The target is a Ca2+-binding EF-hand superfamily protein from Streptosporangiaceae.

Target sequence: MTRSLHESNVAALFALLDSTGDGRIAADDFKRIADKTCAAVAPDPDSREHQAIQQLCADWWERIREDADVDGDGAVSEAEFAQAVDHLVASHPQFQQMTSALTCAAFDAADTDEDGFISAPELDRFFSALGIPHEVVEGAFAQLDTDGDGRISRQEYAEGVWVLLTSEDPAAPGSAILGQTRGR

Starting minibinder: SDREEAYRLVREGIRWARDLLRRSSEPEDRALAALVMMVVMLIRVKVRRGKISPGEGARRLRTFLRQAKRAR

A model of the two together, with the target as the first chain:
């Protein structure tokens, strides 16, 4: 069986959500991801960022469940998940809006000095809270900082998360001129 | 070609992350897998957009994947 990058991404995303490893995901798996994200970047439960992350993850589960949970048992297999994501990405502009909103909420929570960039210390704080060794985070930042400016912009972050979640380039189809450099 | 090699390394990183997630429930391994998925996708975007050459992309992917695998 040949897999495209999209199929590989979806399989990896399912594995990330299926924290119990039982081949099924449910509402609790999405809640767990929201809780871990909030613990890392938005621990104050009264903050806008905390509430947005929680709501966006719940909304994602609801859209997946509505399309994929055919027998209504509250759980979704990898095959059902893959089919639902394909349908949602291709057919529902609201899914694109929801993905963008989650990306922005996570970025804004990590950008604690609100300068529109994520610095190496901010990236380290985020991923170290998730248990990743400092050396690995530092190495990741070194490979991502291709402009040499010591920061990752909101746009770069949004593009990466978008490609990971959807397997599609985030190019602006109607307004972009191919091959041109655009503002940061 | 350099482009084919860069995209092969992206797929390698995604497959490695998926396999790690399937064989380990440790929080650190799950976070590492998520980081690997994010980094390889960001480098792919930079190659596709022409911000770095495919050859540079492949070099950066190899360096990062070696680092990530050693941390495991």
């Amino acid at each position: 069986m040949t897999r495209s990058l999209h199929e590989s991404n979806v399989a990896a995303l399912f594995a990330l959500l299926d924290s119990t490893g039982d081949g099924r995901i449910a509402a609790d798996d999405f809640k767990r991801i929201a809780d871990k994200t909030c613990a890392a970047v938005a621990p104050d439960p009264d903050s806008r960022e905390h509430q947005a992350i929680q709501q966006l993850c719940a909304d994602w589960w609801e859209r997946i469940r509505e399309d994929a949970d055919v027998d209504g048992d509250g759980a979704v297999s990898e095959a059902e998940f893959a089919q639902a994501v394909d349908h949602l990405v291709a057919s529902h502009p609201q899914f694109q809006q929801m993905t963008s909103a989650l990306t922005c909420a996570a970025f804004d929570a990590a950008d604690t000095d609100e300068d529109g960039f994520i610095s190496a210390p901010e990236l380290d704080r985020f991923f170290s809270a998730l248990g990743i060794p400092h050396e690995v985070v530092e190495g990741a930042f070194a490979q991502l900082d291709t402009d040499g400016d010591g920061r990752i912009s909101r746009q770069e972050y949004a593009e990466g998360v978008w490609v990971l979640l959807t397997s599609e380039d985030p190019a602006a189809p109607g307004s972009a001129i191919l091959g041109q450099t655009r503002g940061r | 070609s350099d482009r084919e090699e860069a995209y092969r390394l992206v797929r390698e990183g995604i497959r490695w992350a998926r396999d790690l997630l399937r064989r380990s429930s440790e929080p650190e391994d799950r976070a590492l897998a998520a980081l690997v998925m994010m980094v390889v996708m960001l480098i792919r975007v930079k190659v596709r957009r022409g911000k770095i050459s495919p050859g540079e992309g492949a070099r950066r992917l190899r360096t990062f994947l070696r680092q990530a695998k050693r941390a495991r």

All structures and binding outcomes described here were predicted by computation, and none came from an experiment.

## Round 1: L21H

Against the starting design, our first reference, L21H was predicted to make a far poorer binder. On binder helix 1, L21 had rested against target A15 and L16. The variant could not be placed reliably, so I can only infer that a polar ring suited this hydrophobic patch badly.

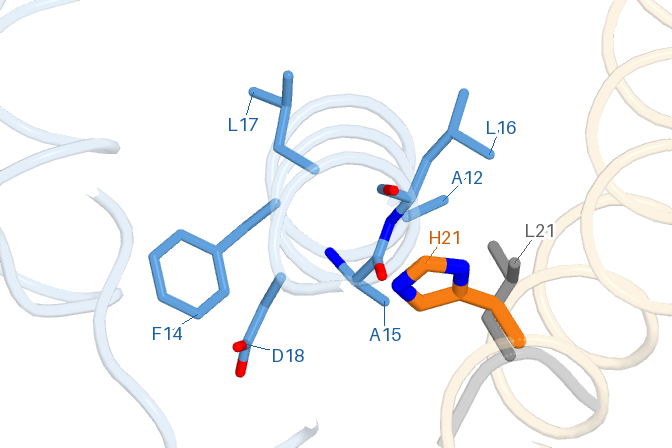
L21H laid onto the starting pose, with the old side chain gray, the new one orange and target residues, including A15 and L16, blue. Dashes in these pictures mark polar contacts in a single prediction; the description keeps to bonds found in a majority of the models.

## Round 2: R11I/I14M

Swapping in R11I/I14M gave a stronger predicted binder, which became the reference. In helix 1, position 11 stayed against target L5, while position 14 shifted from target S8 to N9. Binder Y7 also picked up target L5, and binder M37 reached target L16. Isoleucine plausibly suited a leucine neighbour better than arginine had, but neither replacement was tested alone.

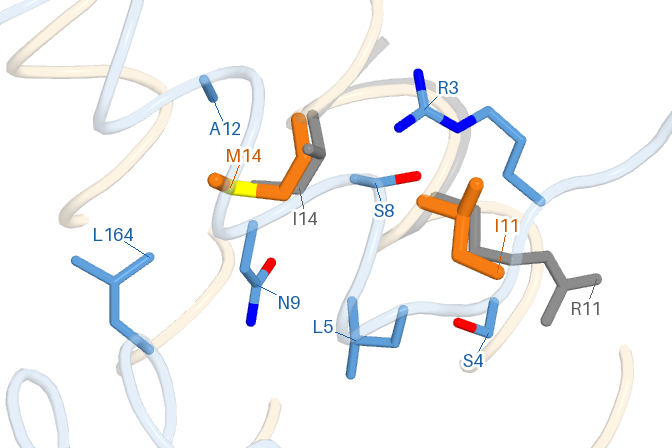
R11I/I14M beside target L5, S8 and N9.

## Round 3: V45I

With V45I, the reference was roughly matched in predicted binding and stayed in place. Both side chains lay against target E159 and V163 from helix 2, so the extra carbon apparently added little.

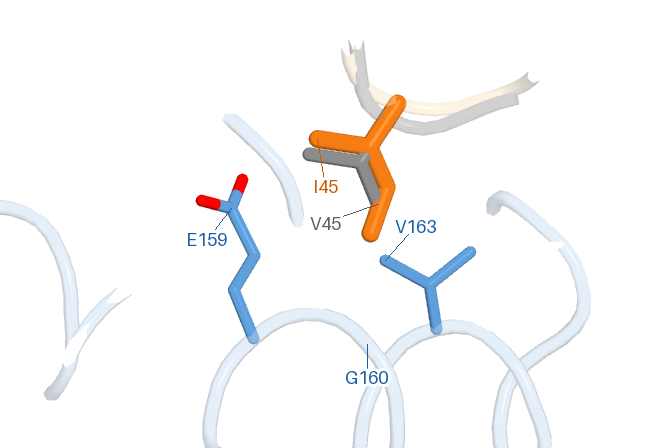
V45I with target E159, G160 and V163.

## Round 4: R15D

Compared with the reference, R15D was predicted to yield a better binder and was carried forward. The helix 1 arginine had only grazed target R3 and S8, whereas aspartate formed a salt bridge with R3 and a hydrogen bond to S8. Exchanging a positive charge for an acidic hydrogen-bond acceptor beside that pair probably explained the gain. Binder M14 also reached target A12.

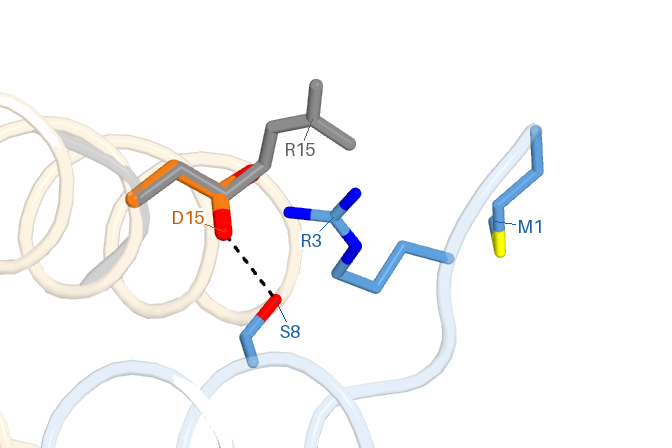
R15D near target M1, R3 and S8.

## Round 5: L32P

Introducing L32P left a weaker binder in the model, and it was dropped. Leucine had scarcely reached target I132 and V136. Proline sat against I132 and binder M37 gained target L13, but binder M14 lost target A12 and binder R48 lost its salt bridge to target E168. Proline lacks a backbone amide hydrogen, so I suspect it disturbed helix 2.

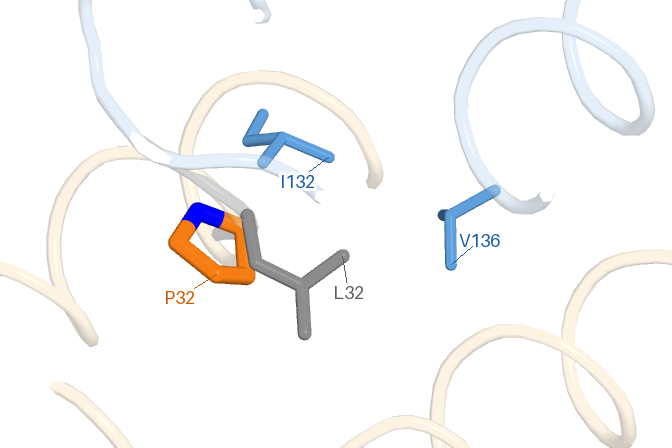
L32P beside target I132 and V136.

## Round 6: V39R

When V39R went in, the reference remained by far the better predicted binder. Valine, midway along helix 2, had nestled against target A140 and L144, and arginine kept only L144. Binder K46 also lost its hydrogen bond to target T146, binder R48 its salt bridge to target E168, and binder T63 its contact with target Q143. A long, charged side chain presumably could not fit this small hydrophobic site.

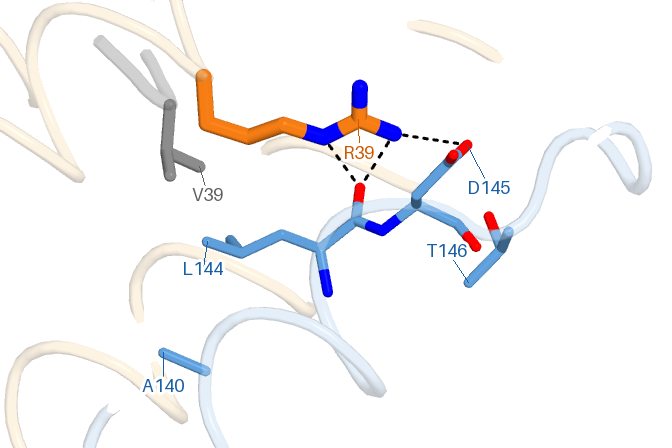
V39R among target A140, L144 and T146.

## Round 7: V10Q

Set against the reference, V10Q was predicted to bind better and became the new reference. Both residues touched target L5 from helix 1. Elsewhere, binder M41 traded target V163 for Y157 and V161, and binder L42 gained target E156, while binder M14 and M37 lost target A12 and L164, respectively. Helix 2 may have settled differently, but the local contacts did not explain the gain.

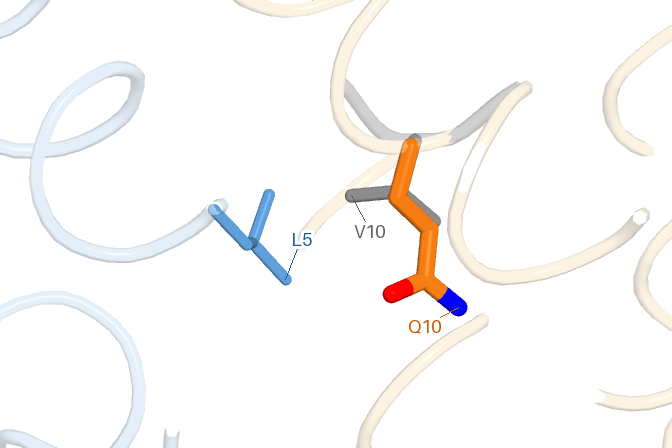
V10Q next to target L5.

## Round 8: R22M/R48K

Swapping in R22M/R48K produced about as good a predicted binder, and the pair was not kept. In helix 1, position 22 gave up its salt bridge to target E78 and merely brushed target A15. In helix 2, position 48 exchanged contact with target V163 for a salt bridge to target E168. The effects may have cancelled, or both may have been small.

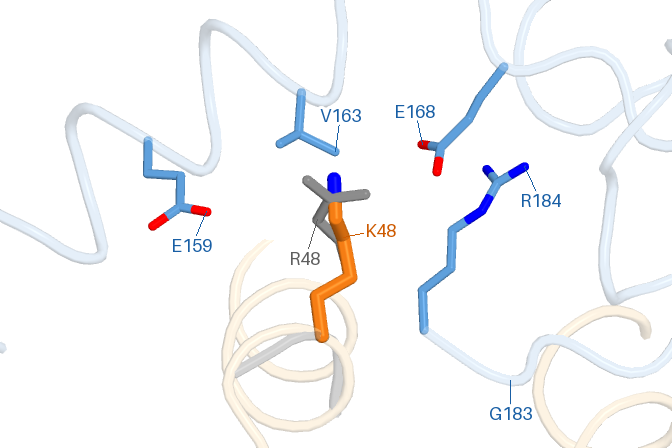
R48K with target E159, V163 and E168.

## Round 9: Q67L

With Q67L, computed binding about equalled that of the reference, which was retained. The helix 3 glutamine had hydrogen-bonded to the backbone of target E135, while leucine lay against target E135, V136 and G139. The added packing perhaps compensated for the lost bond.

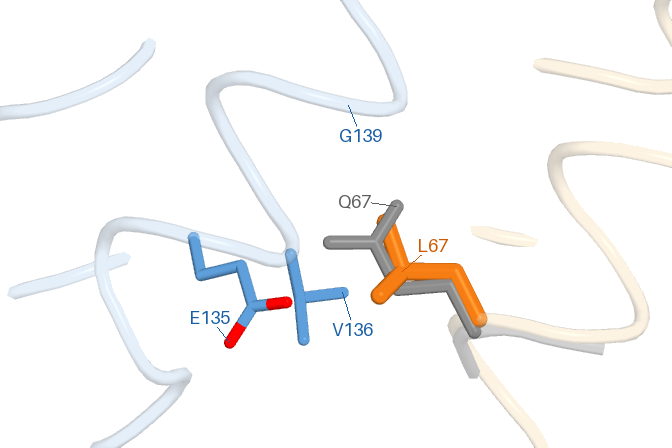
Q67L beside target E135, V136 and G139.

## Round 10: Y7E

Relative to the reference, Y7E was predicted to leave binding essentially unchanged and was set aside. The helix 1 tyrosine had contacted target L5 and P170 and hydrogen-bonded to the L5 backbone. Glutamate hardly reached L5, and binder K46 lost its packing against target E156. The ring seemed to matter less than its contacts suggested.

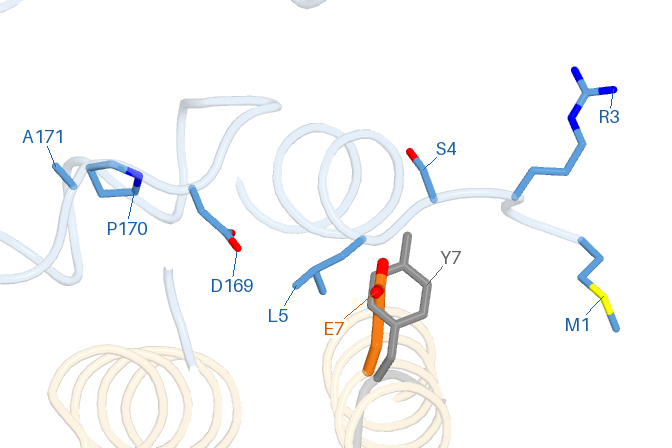
Y7E near target R3, L5 and P170.

## Round 11: M37I/R60V

Introducing M37I/R60V gave a weaker predicted binder, so the reference stood. Binder M37, on helix 2, had spanned target A12, L13 and L16, but isoleucine reached only A12. Binder R60, on helix 3, had hydrogen-bonded to the target backbone at A142 and Q143 and leaned on target Q143 and T146; valine kept just the Q143 packing. Binder K46 and F64 also lost contacts, although binder M41 gained target L164. Shorter reach was a plausible cause, but the loss could not be assigned to either replacement.

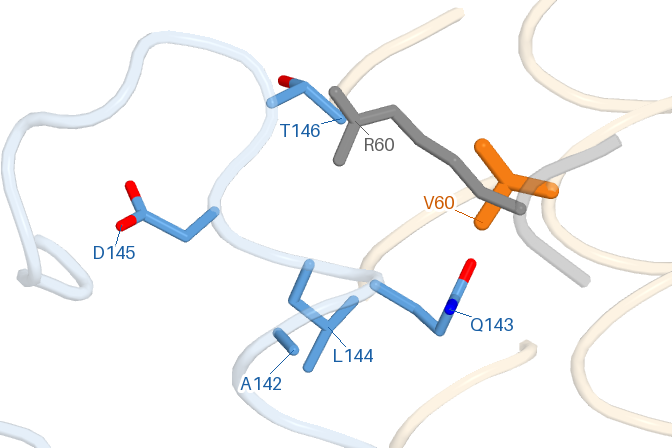
R60V with target A142, Q143 and T146.

## Round 12: Q67K

When Q67K went in, the reference was about matched in the prediction and was kept. Lysine lay against target V136 and G139 without glutamine's hydrogen bond to the target E135 backbone. As with leucine, that bond appeared dispensable.

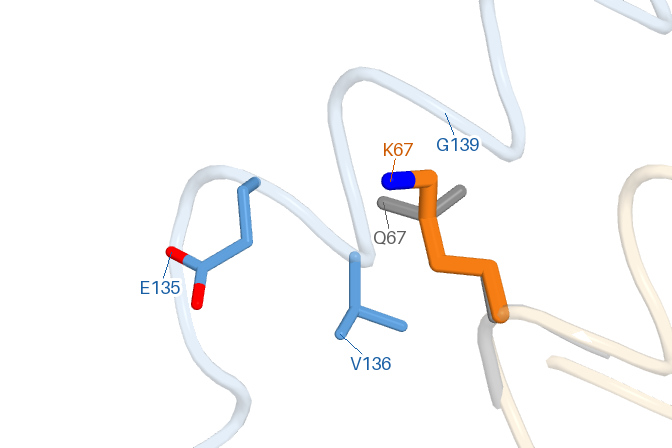
Q67K beside target E135, V136 and G139.

## Round 13: K46A/I52F

Against the reference, K46A/I52F was predicted to bind much the same and was not adopted. The helix 2 lysine had lain along target L144, T146 and E156, with a hydrogen bond to the L144 backbone and a salt bridge to E156. Alanine only skimmed T146, which binder loop position 52 touched both before and after. Binder K51 gained contact with that threonine as binder R60 lost it, and binder I43 left target L144. Either the lysine contributed little or phenylalanine made up the difference.

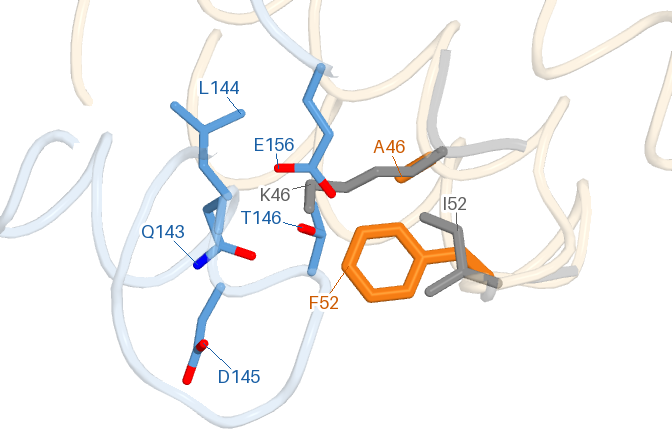
K46A/I52F among target L144, T146 and E156.

## Round 14: D15E

Swapping in D15E left a comparable binder in the model, so aspartate stayed. In the current reference, binder D15 retained only its hydrogen bond to target S8. Glutamate kept that bond, rested against target R3 and S8 and restored the R3 salt bridge, while binder R22 lost its bridge to target E78. Either acid seemed to serve.

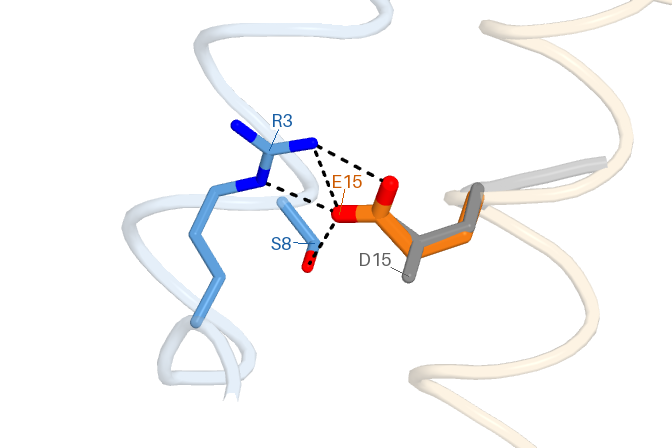
D15E near target R3 and S8.

## Round 15: K46Y

With K46Y, the reference was roughly equalled in predicted binding and remained in place. Tyrosine preserved the packing against target L144, T146 and E156 and the hydrogen bond to the L144 backbone. The salt bridge to E156 disappeared, suggesting that a positive charge was not needed here.

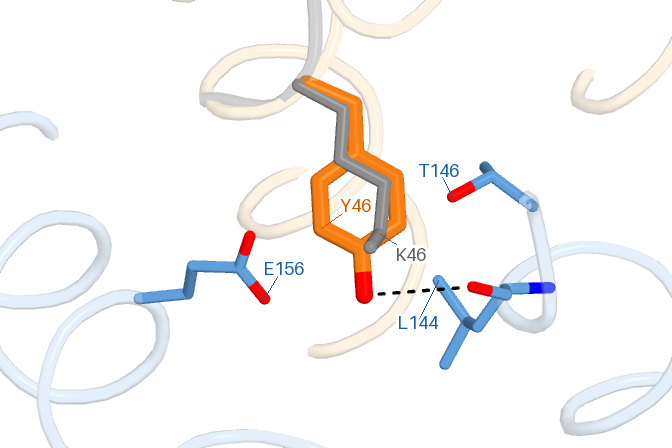
K46Y with target L144, T146 and E156.

## Round 16: R48Y

Compared with the reference, R48Y was predicted to make little difference and was not kept. Tyrosine met target I177 and L178 instead of V163, and binder V45 lost contact with target E156. As with lysine earlier, position 48 seemed able to change partners at little cost.

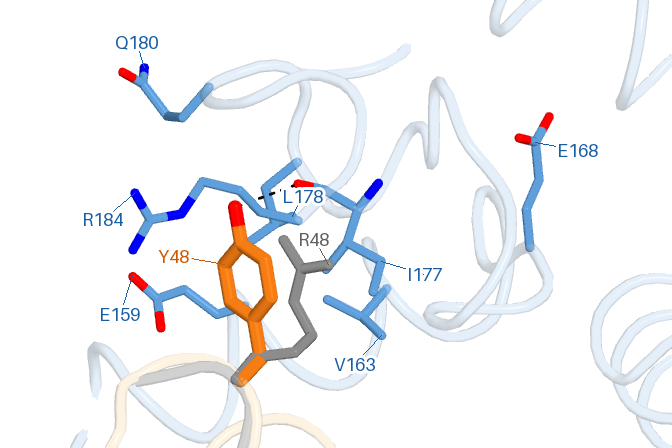
R48Y near target V163, I177 and L178.

## The best design

The best design came from round 7 and carried V10Q/R11I/I14M/R15D. It was predicted to bind far better than the start, with a confidently modelled interface.

Final sequence: SDREEAYRLQIEGMDWARDLLRRSSEPEDRALAALVMMVVMLIRVKVRRGKISPGEGARRLRTFLRQAKRAR

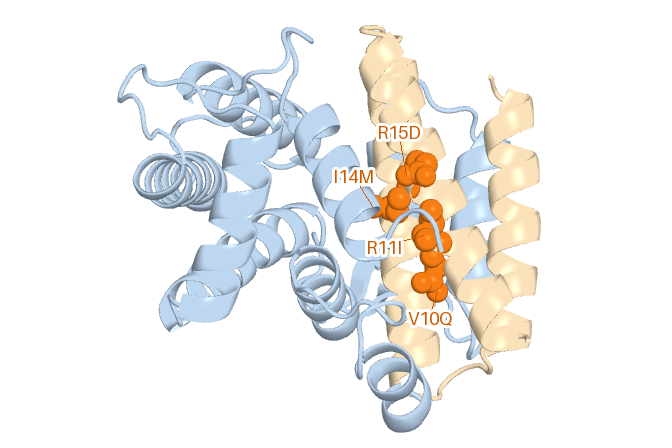
The whole final complex, with the target pale blue, the binder pale orange and the side chains of V10Q/R11I/I14M/R15D as orange spheres.

## What this target wants

The predictions favored a hydrophobic face on binder helix 2, where L35, M37, M38, V39, M41 and L42 met target residues including L16, F127, A140, L144 and V161. Of these, only binder V39 was probed alone, and it appeared to need a compact nonpolar side chain. On helix 1, leucine at 21 was strongly favored over histidine against target A15 and L16.

All the predicted gains came from helix 1, facing the target's N-terminal stretch: glutamine at 10, isoleucine and methionine together at 11 and 14, and an acid at 15 near target R3 and S8. Binder positions 7, 45, 46, 48 and 67 tolerated the replacements tried, as did 22 and 52 within pairs.

The predictions argued against polar or charged residues at binder positions 21 and 39, proline at 32, and shortening binder M37 and R60 together.